Q: The target is an AP complex mu/sigma subunit domain-containing protein, possibly just one domain of it: MIYCIIGFNTNGENRFYRTYSEIDIEEVKSHFNNKSVSIRYLKNYNAVFHRYANMVIAVCVDKEENLLLVGTIINRLMQTFDLLISNICELNFVYALDRIYEVIDRFIMDGKIIEMEPIKLANALNNE

The starting binder is an 85-residue minibinder: MRRFERAFRRIARRLGGEQRKLAEALLRALRYLARKGEWDAFFDAADFGLEVFLKEFPDSPEAREAYRELKALVDEFEREVRAAQ

A model of the two together, with the target as the first chain:
């Protein structure tokens, strides 16, 4: 089960997040170690962090979740964002923030993965 | 939320060009999050969007005034939402 997904900058400021279980997102963010990819095996969850320039995506999952799959989800989310946003930066994130949340909600529902195909998802959102 | 949206739009309509476009884009995200009942994400998105708004138009008195009004609106709405929880 996915407990949350968080997008934040390297200064720790939230850009987007969704929670699917009770979790302290500020506590999760405190485990980021500035590496471009990291995995944290924590007491109550596992976390995968991917950094893209000054933006970080974190996904927290139960202890039994496949962390390779979690890394794939993060990569496919970013591929989808790249297809929808011509130049990923904080300004363009605000312009497209409704679409960013729509992408997340089409990938993940109630902590479960629903869609993983970036081109298919981007086409569906562009045609709506 | 209806009153918040109307007040937000009233302030945004006083802006022109790219300032208005950015404010309206933020409101679209806030409406989406409100429909989902995601109030913590709503107020974080508002803070993020307004900070970007102010940073993008640093030499605009109109943008600074709109920022102050929108921030006050968001802060008052947050008190209402938190009181109802």
């Amino acid at each position: 089960m996915i407990y949350c997904i968080i997008g934040f900058n390297t200064n720790g400021e939230n850009r987007f997040y969704r929670t699917y279980s009770e979790i302290d997102i500020e506590e999760v963010k405190s485990h980021f170690n500035n590496k471009s990819v990291s995995i944290r095996y924590l007491k109550n969850y596992n976390a995968v962090f991917h950094r893209y320039a000054n933006m970080v995506i974190a996904v927290c999952v139960d202890k039994e979740e496949n962390l390779l799959l979690v890394g794939t989800i993060i990569n496919r989310l970013m591929q989808t964002f790249d297809l929808l946003i011509s130049n990923i930066c904080e300004l363009n994130f605000v312009y497209a923030l409704d679409r960013i949340y729509e992408v997340i909600d089409r990938f993940i529902m109630d902590g479960k993965i629903i869609e993983m195909e970036p081109i298919k998802l981007a086409n569906a959102l562009n045609n709506e | 939320m209806r009153r918040f949206e109307r007040a937000f739009r009233r302030i945004a309509r006083r802006l022109g060009g790219e300032q208005r476009k950015l404010a309206e884009a933020l409101l679209r995200a806030l409406r989406y999050l409100a429909r989902k009942g995601e109030w913590d994400a709503f107020f974080d998105a508002a803070d993020f969007g307004l900070e970007v708004f102010l940073k993008e138009f640093p030499d605009s008195p109109e943008a600074r005034e709109a920022y102050r009004e929108l921030k006050a609106l968001v802060d008052e709405f947050e008190r209402e939402v938190r009181a109802a929880q």

Where do they meet?

A: The binder's second and third helices cover a helical stretch of the target, from Glu90 to Asp105, and nearby strand and loop residues between Glu13 and Arg18. All structures and binding changes here are computed predictions, not observations.

Q: The first round is Y32R, in the binder's second helix. What happens?

A: Predicted binding is about unchanged. Tyr32 lies against the target's Tyr101, Glu102 and Asp105, hydrogen-bonding to the last. Arginine keeps touching Tyr101 and forms salt bridges with Asp98 and Glu102. However, the Asp105 bond goes, and the binder's Arg28 loses its own bridge to Asp98 and a backbone hydrogen bond, so gains and losses may cancel. Tyr32 stays.

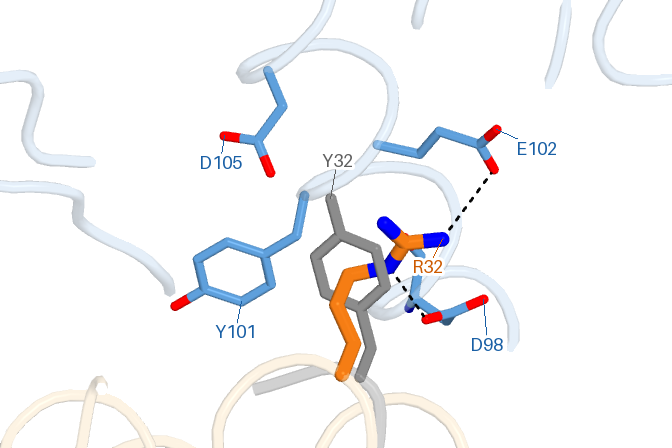
Y32R beside Asp98, Tyr101, Glu102 and Asp105, with the old side chain gray, the new one orange and target residues blue. Each close-up shows one of several predicted models, with close polar atoms joined by dashes; only those that persist from model to model count as bonds in the text.

Q: What about Y32K?

A: It is a poorer predicted binder, and tyrosine stays. Lysine's charge might suit this acidic patch, but the variant has no reliable docked arrangement, so contacts cannot explain the result.

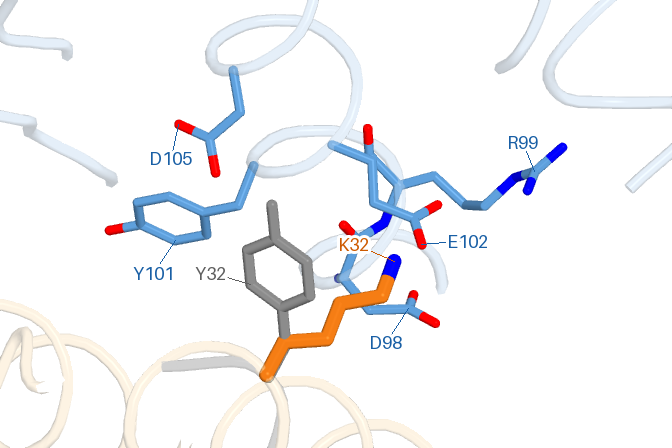
Y32K laid onto the earlier design's pose, near target Asp98, Tyr101, Glu102 and Asp105.

Q: And A45T, in the third helix?

A: This is predicted to weaken binding and is dropped. Ala45 only grazes the target's Leu97. Threonine's branched side chain is less comfortable in a helix, but that is a guess, since the variant cannot be placed with confidence.

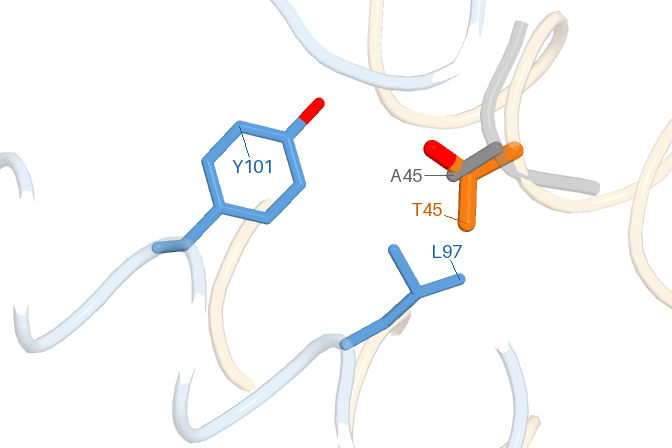
A45T near target Leu97 and Tyr101.

Q: How does K55R fare, further along that helix?

A: It is predicted to strengthen binding and becomes the current lead. Lys55 has no lasting contact with the target, whereas arginine forms a salt bridge with Glu90. The charge is the same, so arginine's longer reach and broader tip probably matter.

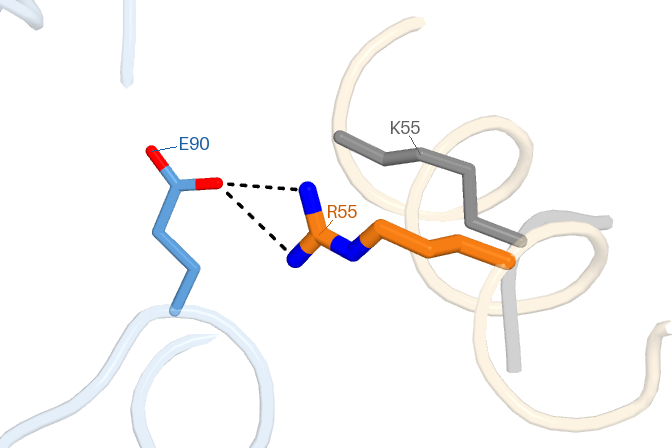
K55R with target Glu90.

Q: What does Y32R do with Arg55 in place?

A: Predicted binding again stays about level. Arginine trades the bond to the target's Asp105 for bridges to Asp98 and Glu102, and the binder's Arg28 loses the same interactions as before. A new bridge from binder Lys36 to Asp105 brings no net advantage, so Tyr32 remains.

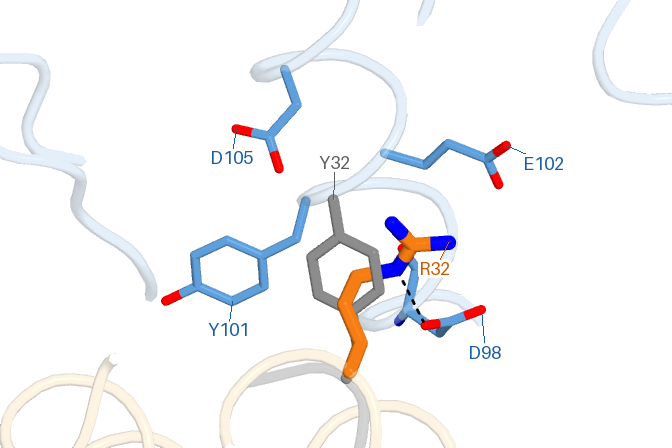
Y32R among target Asp98, Tyr101, Glu102 and Asp105.

Q: And E38Y, in the loop between the two helices?

A: The variant is a better predicted binder and takes over as the current lead. Glu38 forms a salt bridge with the target's Arg18. Tyrosine gives that up but rests against both Arg18 and Asp105 and hydrogen-bonds to each, while binder Ala41 gains contact with target Tyr101. Spanning the target's strand and helix seems worth more than the single charge pair.

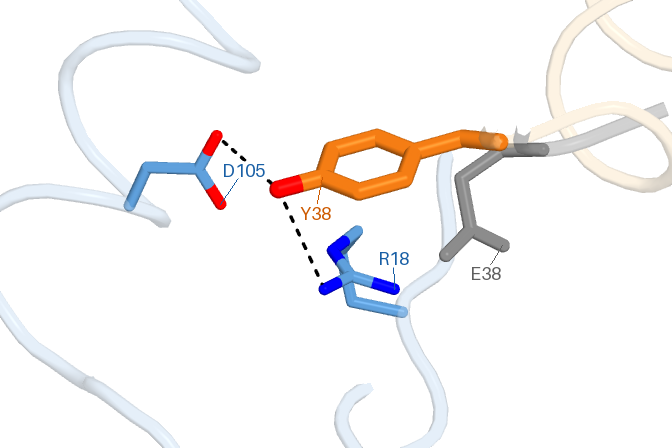
E38Y with target Arg18 and Asp105.

Q: What comes of L22F, in the second helix?

A: It is predicted to weaken binding, so leucine is kept. Both side chains meet the target's hydrophobic Leu91, Val94 and Tyr95. The ring finds no new partner, and the binder's Glu18 loses its hydrogen bond to Tyr95, perhaps because the extra bulk disturbs the fit.

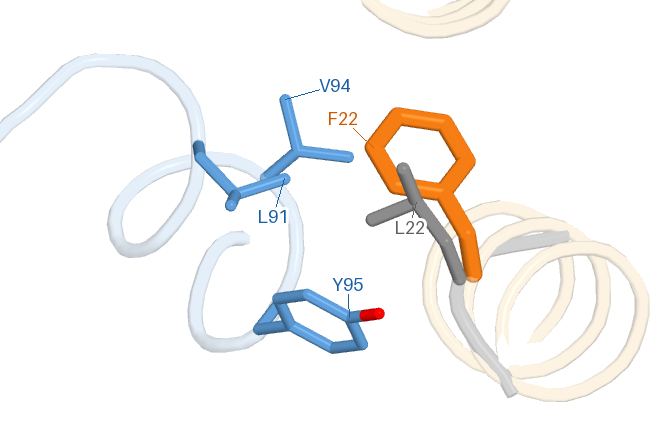
L22F against target Leu91, Val94 and Tyr95.

Q: What about A41Q, in the third helix?

A: This is a far better predicted binder, and the new current lead. Ala41 touches only the target's Tyr101. Glutamine keeps that contact, lies against Tyr17 and hydrogen-bonds to its backbone. The amide probably helps by anchoring the binder to the strand's main chain.

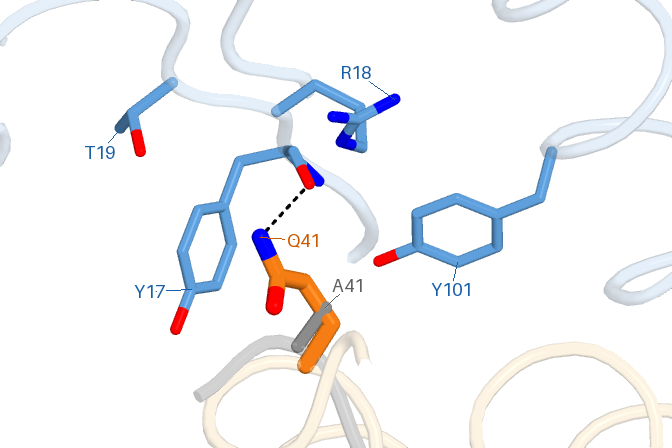
A41Q with target Tyr17, Arg18, Thr19 and Tyr101.

Q: And R55N?

A: Binding is predicted to weaken sharply, and Arg55 stays. Short, neutral asparagine loses the bridge to the target's Glu90 and finds no stable replacement. Arginine sits near the target's like-charged Arg15, but the bridge apparently outweighs that cost.

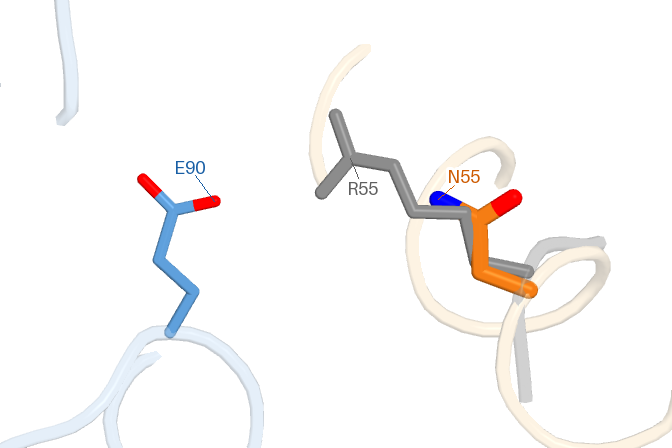
R55N near target Glu90.

Q: How does G49A do, midway along the third helix?

A: It leaves predicted binding much the same and is not adopted. Gly49 just brushes the target's Val94. Alanine's methyl group makes fuller contact, but that seems to add little.

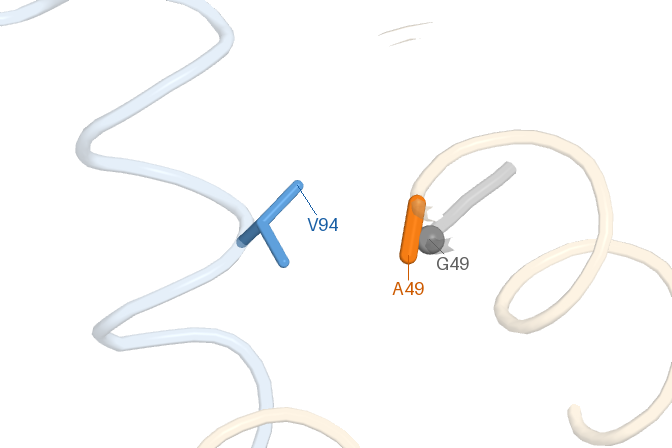
G49A beside target Val94.

Q: What happens with L22R?

A: The result is a poorer predicted binder, so Leu22 remains. Arginine keeps contact with the target's Tyr95 but loses Leu91 and Val94, and several contacts elsewhere shift. A charged side chain is probably a poor match for this oily patch. Together with the phenylalanine result, this suggests that both shape and hydrophobicity count.

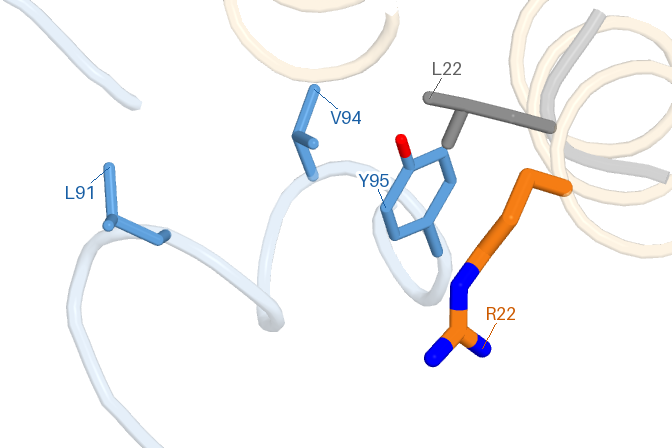
L22R near target Leu91, Val94 and Tyr95.

Q: And Y32K on the current lead?

A: It is predicted to weaken binding and is set aside. Lysine forms a bridge with the target's Asp98, and binder Lys36 gains bridges to Glu102 and Asp105. But position 32 loses its bond to Asp105 and its packing against Tyr101 and Glu102. Tyrosine and arginine both provide that packing, which may matter more than added charge pairs.

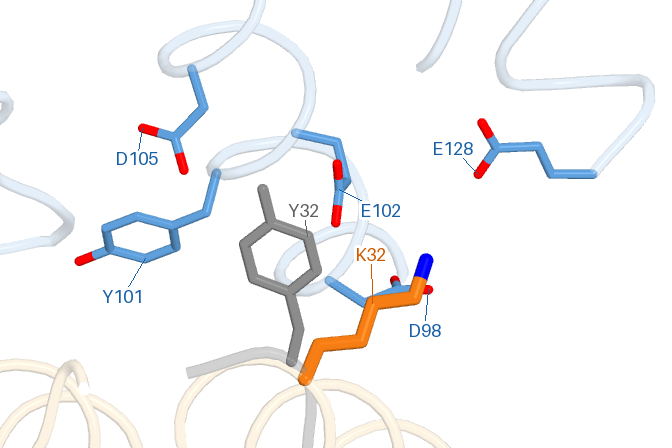
Y32K with target Asp98, Tyr101, Glu102 and Asp105.

Q: What about G49F?

A: Predicted binding is essentially unchanged, and glycine stays. Like alanine, phenylalanine contacts only the target's Val94, while binder Glu51 ends up near the like-charged target Glu90. The position seems to tolerate size without rewarding it.

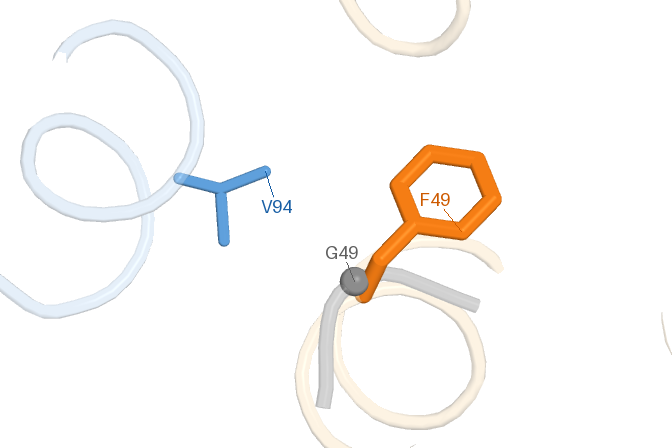
G49F beside target Val94.

Q: How does A29L fare, in the second helix?

A: It is a much poorer predicted binder and is discarded. Leucine meets the same target residues as alanine, Leu97 and Asp98. Contacts shift along the binder's third helix, where Asp44 no longer rests against target Tyr17. The larger side chain may push a close-fitting interface out of position.

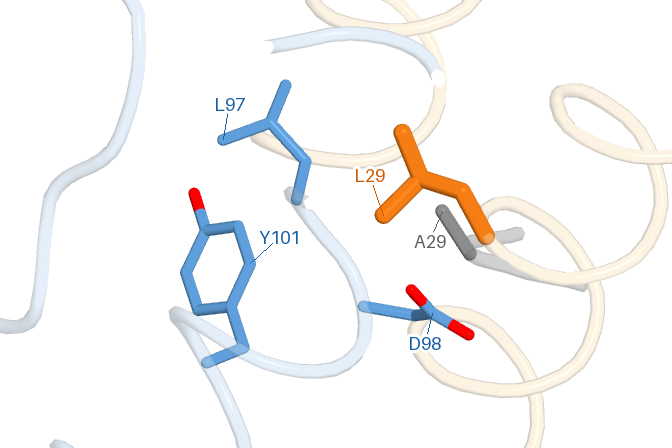
A29L against target Leu97, Asp98 and Tyr101.

Q: And Q41I?

A: This mutation is predicted to weaken binding greatly, so Gln41 stays. Isoleucine's side chain cannot make glutamine's hydrogen bond to the backbone of target Tyr17. That is a plausible cause, though the variant's placement is too uncertain to read its contacts.

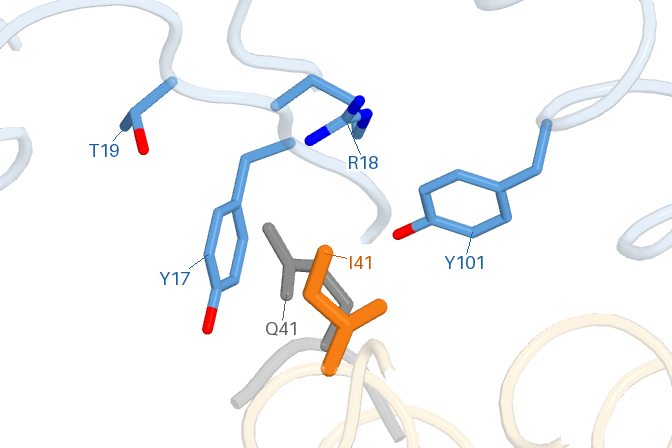
Q41I near target Tyr17, Arg18, Thr19 and Tyr101.

Q: What does A25L do, in the second helix?

A: It makes a far poorer predicted binder and is not kept. Both residues touch the target's Tyr95, but with leucine present, binder Leu22 loses target Leu91 and Val94, and binder Ala29 loses target Asp98. New contacts appear elsewhere, yet the bulk seems to lever the helix out of its seat.

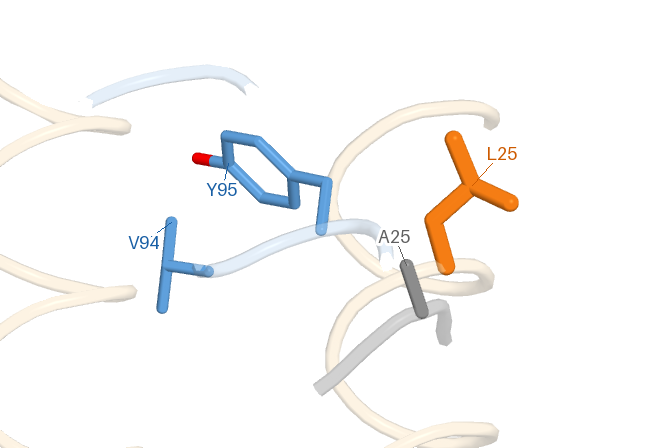
A25L beside target Val94 and Tyr95.

Q: Which design is best overall?

A: The one carrying E38Y/A41Q/K55R, a far better predicted binder than the start, with a confidently modelled interface: MRRFERAFRRIARRLGGEQRKLAEALLRALRYLARKGYWDQFFDAADFGLEVFLREFPDSPEAREAYRELKALVDEFEREVRAAQ

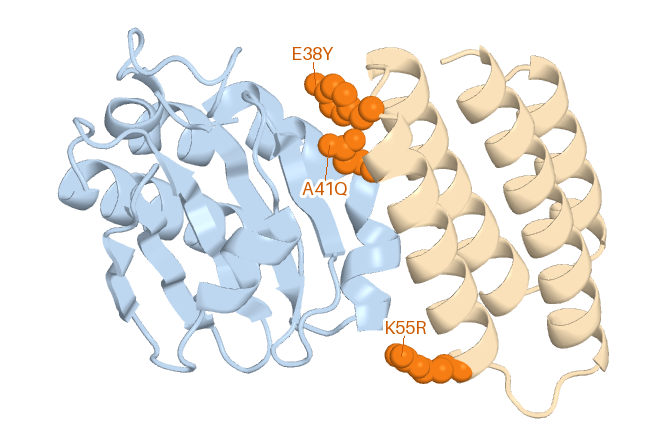
The final complex, with the target pale blue, the binder pale orange and the mutated side chains as orange spheres.

Q: So what does this target want from a binder?

A: The predictions favor a hydrophobic center, with binder Leu22, Phe48 and Val52 covering the target's Leu91, Phe93, Val94 and Tyr95, though only Leu22 is varied here. Small alanines suit binder positions 25, 29 and 45, while extra size at 49 gains nothing.

Around that center, they favor side chains that reach specific polar partners: glutamine at 41 for the target's Tyr17 backbone, tyrosine at 38 for Arg18 and Asp105, and arginine at 55 for Glu90. At 32, tyrosine or arginine can lie against target Tyr101.

They disfavor leucine at 25 or 29, threonine at 45, phenylalanine or arginine at 22, lysine at 32, isoleucine at 41 and a short, neutral residue at 55.